Side-Chain Swaps in a Nanobody Against a Tyrocidine Synthase Carrier Domain

The starting design was a 120-residue nanobody that sat against loops and helices of the carrier domain of tyrocidine synthase 2 from Brevibacillus parabrevis, using its CDR2, its CDR3 and part of its framework. All structures and binding effects described here were predicted by computation, and none was measured in a laboratory.

Target sequence: APTTELEQKLVAIWEQILGVSPIGIQDHFFTLGGHSLKAIQLISRIQKECQADVPLRVLFEQPTIQALAAYVEGGE

Starting nanobody: QGQLVESGGGLVQPGGSLRLSCADAGDGFSKNGMAWYRQAPGKERELVARIDTEGRTAYADFVKGRFTISRDNAKSTLYLQMNSLKPEDTAMYYCAREVFLTPGGPEIYWGQGTRVTVSA

Predicted structure:
């Protein structure tokens, strides 16, 4: 279950982009129906709603909400 | 790796029900996430439902409430119970095994599919 405000926001964004629910923070973006176009949409939504720039490579390398939240919070 | 063999598709009237099965002949069924996808003619393959190794499920918004995904690890079999079928559910339904072989994303292994047709 999401444990931070950022993780809760990311869950909502993923559910909207993927059209799938419920989503856990350790679920893999690409096993939930994600693909390159949706990944681009996701990155754009994160920039807009979380004021964070996440490179596409980070999603492909670490494709979970938990990892994305850590990246955003740590500036990785 | 083992093959995935779907069954249970067919022609059904709107409002009807079907139960899809997917036998996984490979070792390690219980160690992999499993899913059902569908593809209608002229459309992209889309996730219907998934179930992870701990039994946690997720459903596409368009099917939530009508379909139930389940797995029987002892029989290495994945199921999809489909109720209240609509013509828009007409598609080829694929069993999928999700395997994480690379950091770039999962390898998804597909069955040959079973056809579901919902028509008056």
């Amino acid at each position: 279950a999401p444990t931070t405000e950022l993780e809760q926001k990311l869950v909502a964004i993923w559910e909207q982009i993927l059209g799938v629910s419920p989503i856990g923070i350790q679920d893999h973006f690409f096993t939930l129906g994600g693909h390159s176009l949706k990944a681009i949409q996701l990155i754009s939504r994160i920039q807009k709603e979380c004021q964070a720039d996440v490179p596409l490579r980070v999603l492909f390398e670490q494709p979970t909400i938990q990892a994305l939240a850590a990246y955003v919070e740590g500036g990785e | 790796q083992g093959q995935l063999v779907e069954s249970g598709g067919g022609l059904v009237q709107p409002g009807g029900s079907l139960r899809l099965s997917c036998a996984d002949a490979g070792d390690g069924f219980s160690k992999n996430g499993m899913a059902w996808y569908r593809q209608a003619p002229g459309k992209e393959r889309e996730l219907v439902a998934r179930i992870d190794t701990e039994g946690r499920t997720a459903y596409a918004d368009f099917v939530k409430g009508r379909f139930t995904i389940s797995r029987d690890n002892a029989k290495s079999t994945l199921y999809l119970q489909m109720n209240s079928l609509k013509p828009e559910d007409t598609a080829m339904y694929y069993c999928a095994r999700e395997v994480f072989l690379t950091p770039g994303g999962p390898e998804i292994y597909w069955g040959q599919g079973t056809r579901v047709t919902v028509s008056a």

Residues are numbered sequentially along each chain, not by an antibody scheme, and belong to the nanobody unless marked as the target's. In CDR2, R50 formed a salt bridge with target D27 and lay against target L32, while D52 sat near the like charge of target D27. Y59 and framework residue D61 made backbone hydrogen bonds to target S21 and G19, respectively, and framework L47 covered target V20 and L32. In CDR3, E98, F100 and P106 gathered around target T31, with F100 also reaching target H28 and P106 reaching target F30. Each variant was made from and compared with the template, meaning the best design up to that point.

The CDR3 swap G104A left computed binding about the same. The glycine had grazed target F30 and F60, and the alanine found no lasting partner. P106 lost its packing, but D52 also moved away from target D27, so a loss and a relief of repulsion may have offset each other.

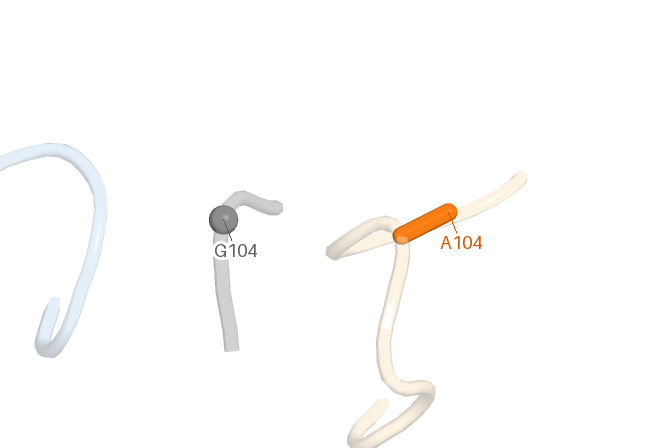
G104A with the old binder laid onto the new pose, the old side chain gray and the new one orange; target residues, blue in close-ups, are too distant to appear here. Throughout, dashed lines are the polar contacts of just the one model drawn; the text goes by what most predictions agree on, which may be fewer bonds.

R50S, in CDR2, was predicted to destabilize the complex greatly. Serine has neither the charge to pair with target D27 nor the length to lie along target L32, which probably accounted for the result. The variant could not be placed reliably on the target, and arginine stayed.

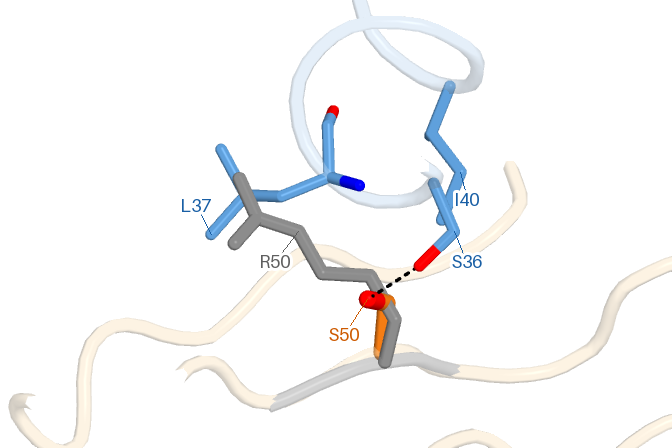
R50S with the old binder overlaid on the new pose, showing target S36, L37 and I40.

With F100T in CDR3, computed binding hardly moved. Threonine gave up the ring's contacts with target H28 and T31, and P106 also left target T31. Neighboring L101 settled against that target threonine and may have compensated. The template was unchanged.

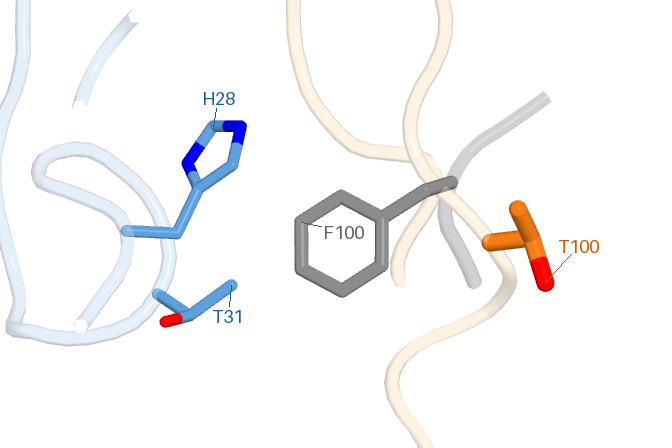
F100T beside target H28 and T31.

A58W, in CDR2, was computed to be highly unfavorable. The alanine had sat at the edge of contact with target V20, S21, P22 and L32. The tryptophan variant had no dependable pose, plausibly because an indole ring was far too large for that space.

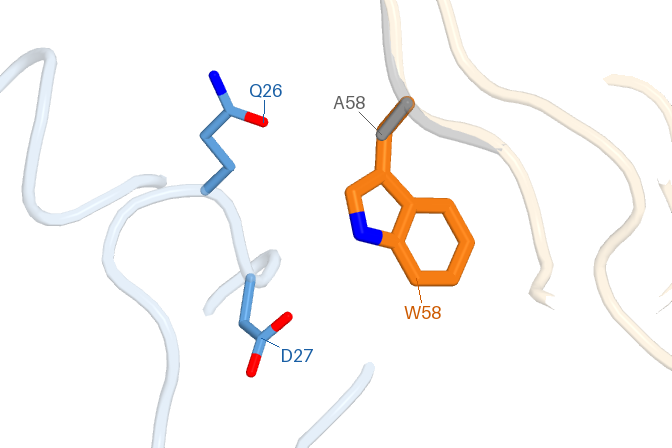
A58W with the old binder overlaid on the new pose, showing target Q26 and D27.

Computed binding went down with Y59Q in CDR2. The backbone hydrogen bond to target S21 survived, as it needs no particular side chain. P106 shifted off target T31 and onto target F60, D61 gained a hydrogen bond to target S21, and F100 reached target F30. These mixed changes did not clearly explain the decline.

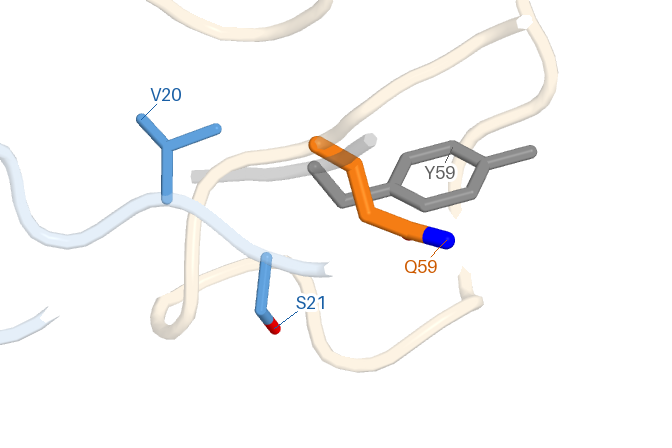
Y59Q beside target V20 and S21.

Y59I had no appreciable effect on predicted stability. Isoleucine kept the backbone bond to target S21, while new hydrogen bonds joined K64 to the backbone of target S21 and G105 to that of target F60. They brought no net benefit, and the starting design remained the template.

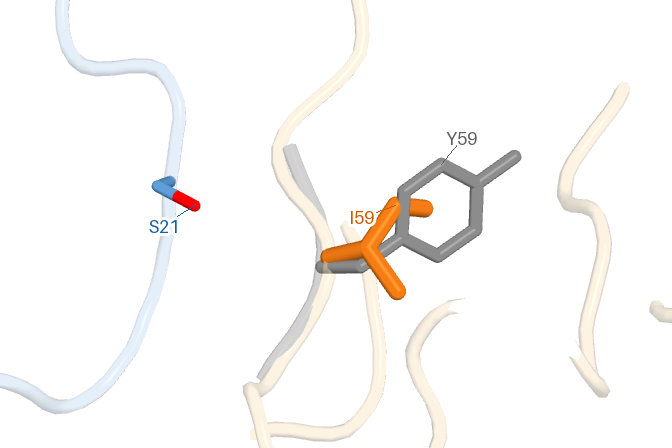
Y59I beside target S21.

A58V was predicted to stabilize the complex. Where alanine had hardly reached the target, valine rested against target V20, S21 and L32, suggesting that its small branched side chain filled a mostly nonpolar hollow. Nearby, R56 gained a salt bridge with target D27 as D52 drew away from it. R50 moved its packing from target L32 to T31, and L47 lost touch with target V20. This variant became the template.

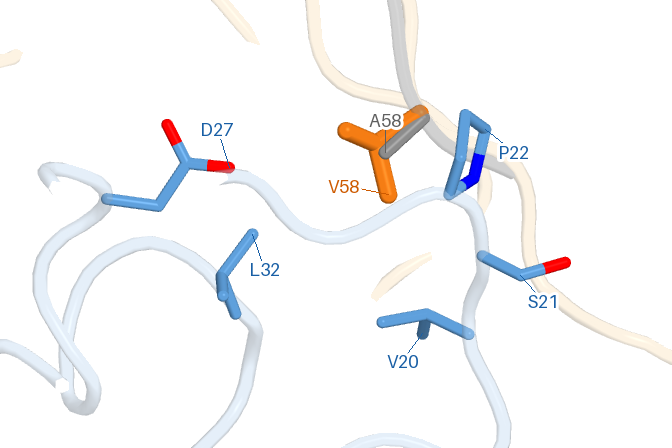
A58V among target V20, S21, P22, D27 and L32.

On the template carrying V58, G104A made computed binding go down. Glycine and alanine alike only brushed target F60, E61 and P63, so the contacts offered no explanation. The methyl group may have restricted the loop without earning any packing in return, and the swap was not kept.

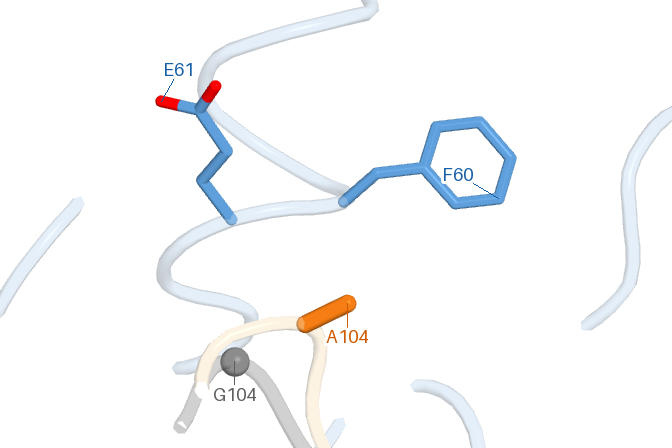
G104A beside target F60 and E61.

V58L sent computed binding sharply down. Valine's fit against target V20, S21 and L32 gave way to a complex with no trustworthy arrangement. Taken with the alanine and tryptophan variants, this implied a narrow size window: alanine underfilled the site, while leucine, only a carbon larger than valine and branched farther out, already seemed too long.

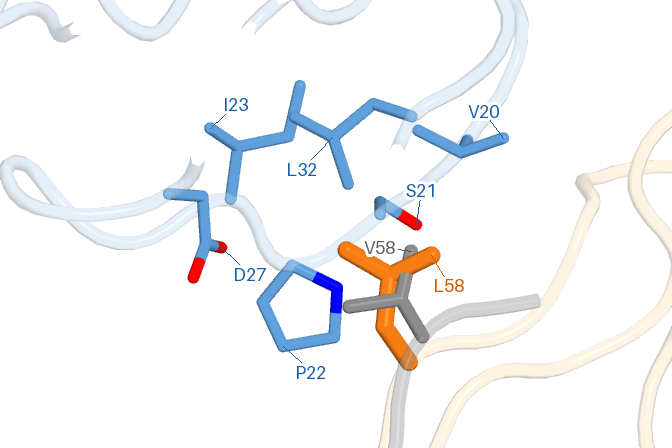
V58L among target V20, S21, P22, I23, D27 and L32.

The CDR2 swap R56Y was computed to be strongly unfavorable. Arginine had paired with target D27 and donated a hydrogen bond to the backbone of target P22. A neutral, rigid tyrosine cannot form that salt bridge, which may be part of why no convincing pose emerged. The template kept R56.

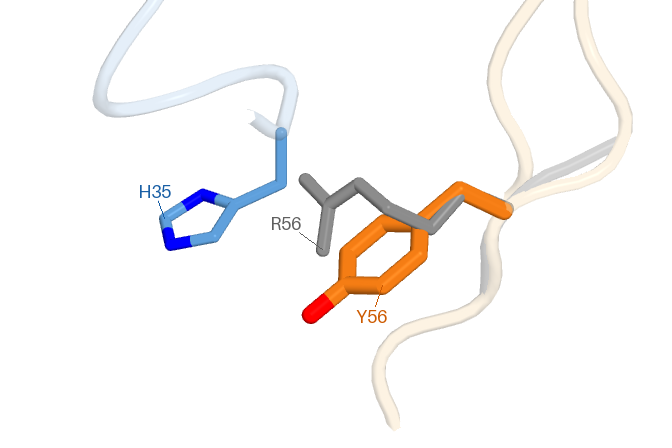
R56Y with the old binder overlaid on the new pose, showing target H35.

Computed binding went up with P106V in CDR3. Proline had leaned on target T31, and valine held that contact while adding target H28. Its branched side chain, perhaps helped by release of proline's backbone constraint, appeared to suit this surface better. V106 joined V58 in the template.

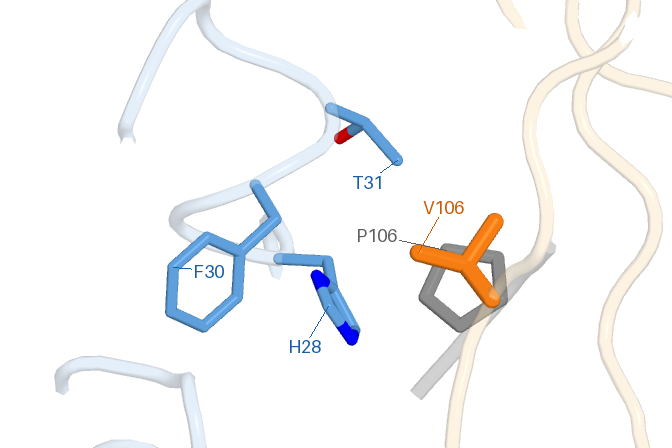
P106V beside target H28, F30 and T31.

Y59V was computed to be roughly neutral and was not carried forward. The backbone bond to target S21 persisted, although R56 lost its links to target P22 and D27, and F100 came off target T31. That the R56 links could lapse so cheaply suggested that R56Y had suffered from something more, possibly the bulk of its ring.

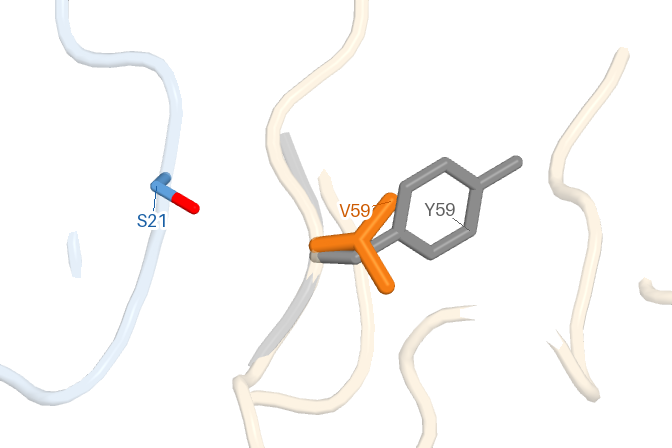
Y59V beside target S21.

I108F, in CDR3, was computed to be favorable. Isoleucine had only skimmed target F30, whereas phenylalanine packed against it, and framework L47 gained contact with target G33. The longer, flat side chain probably closed a gap and buried more of the target's aromatic ring. The swap passed into the template.

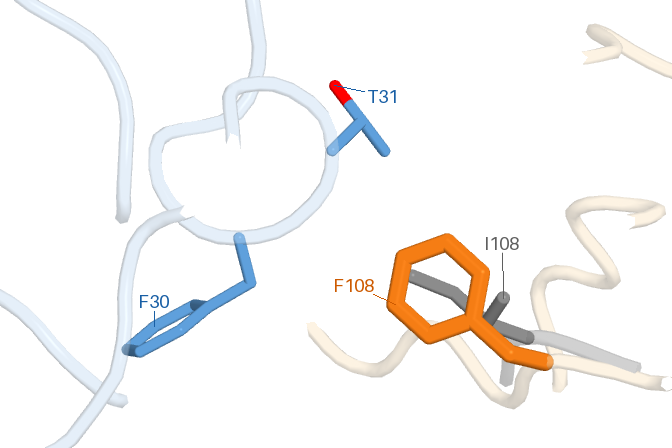
I108F beside target F30 and T31.

On the template carrying V58, V106 and F108, G104A nudged computed binding slightly up. Glycine had made only glancing contact with target H28, F60, E61 and P63, but alanine now nestled against target E61 and P63, and it was retained. The same swap had earlier been neutral and then unfavorable in the predictions. The intervening CDR3 changes may have positioned the loop so that a methyl group could reach the target, an example of how a swap's value can depend on its neighbors.

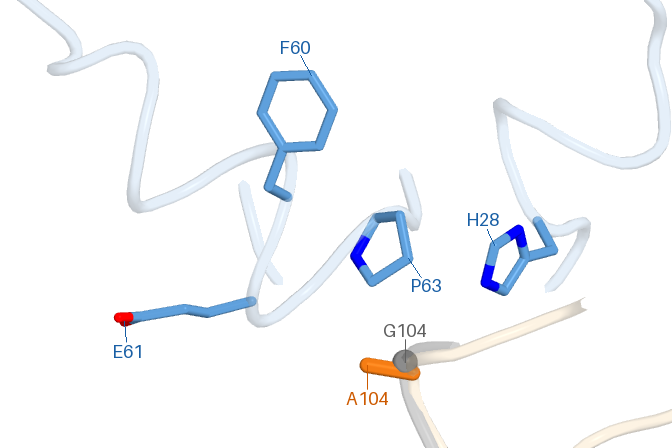
G104A among target H28, F60, E61 and P63.

E98H, in CDR3, was predicted neither to stabilize nor to destabilize the complex appreciably. Histidine lay against target T31 as glutamate had, suggesting that this contact did not need a negative charge. R50 traded its hydrogen bond and packing with target T31 for a salt bridge with target D27 and contact with target L32. D52 again approached target D27, and R56 lost its bond to target P22. The template kept E98.

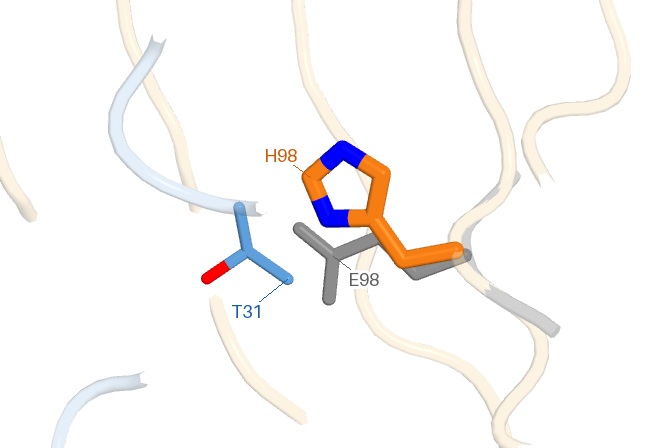
E98H beside target T31.

Y59L was predicted to destabilize the complex. The backbone bond to target S21 held, but R50 lost its hydrogen bond to target T31 and F100 left target H28 and T31. New contacts from K64, P103 and A104 to target S21, E61 and F60, respectively, evidently did not make up the difference. Tyrosine, isoleucine and valine all favor an extended backbone more than leucine or glutamine does, which could explain the pattern at this position, though the swaps were made on different templates.

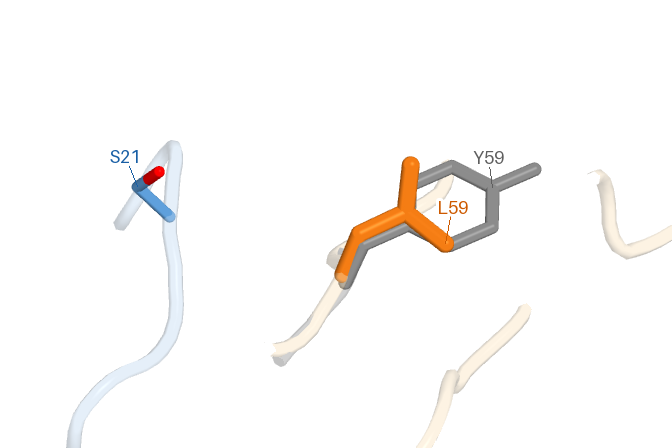
Y59L beside target S21.

Computed binding stayed level with N32H in CDR1. Neither asparagine nor histidine held any persistent contact with the target, consistent with a position outside the interface, and the swap was not adopted.

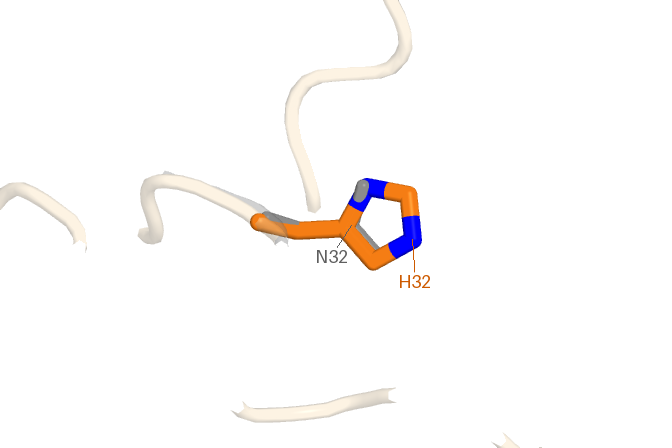
N32H, with no target residue near enough to be drawn.

The best design overall was A58V+G104A+P106V+I108F, and its computed binding was far above that of the starting design. Its interface was predicted with confidence, with V106 now lying against target F30 and T31.

Final nanobody: QGQLVESGGGLVQPGGSLRLSCADAGDGFSKNGMAWYRQAPGKERELVARIDTEGRTVYADFVKGRFTISRDNAKSTLYLQMNSLKPEDTAMYYCAREVFLTPAGVEFYWGQGTRVTVSA

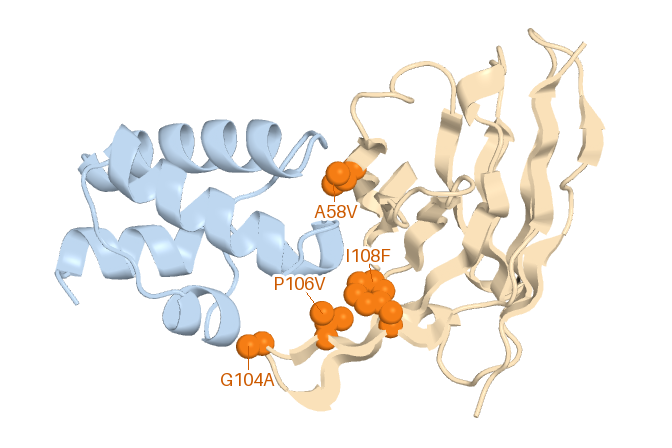
The whole final complex, with the target pale blue, the nanobody pale orange and the side chains that differ from the start as orange spheres.

Against this target, the predictions favored a CDR2 with valine at position 58, fitted against target V20, S21 and L32, and arginines at positions 50 and 56, within reach of target T31, D27 and the P22 backbone. Positions 59 and 61 supplied backbone hydrogen bonds to target S21 and G19, with tyrosine, isoleucine or valine preferred at 59, while L47 covered target L32 and G33. In CDR3 they favored nonpolar packing: valine at 106 on target F30 and T31, phenylalanine at 108 on target F30 and, by a small margin once those were present, alanine at 104 against target E61 and P63. Positions 32, 98 and 100 tolerated the swaps tried. The changes to avoid, according to the predictions, were leucine or tryptophan at 58, serine at 50, tyrosine at 56 and, less severely, glutamine or leucine at 59.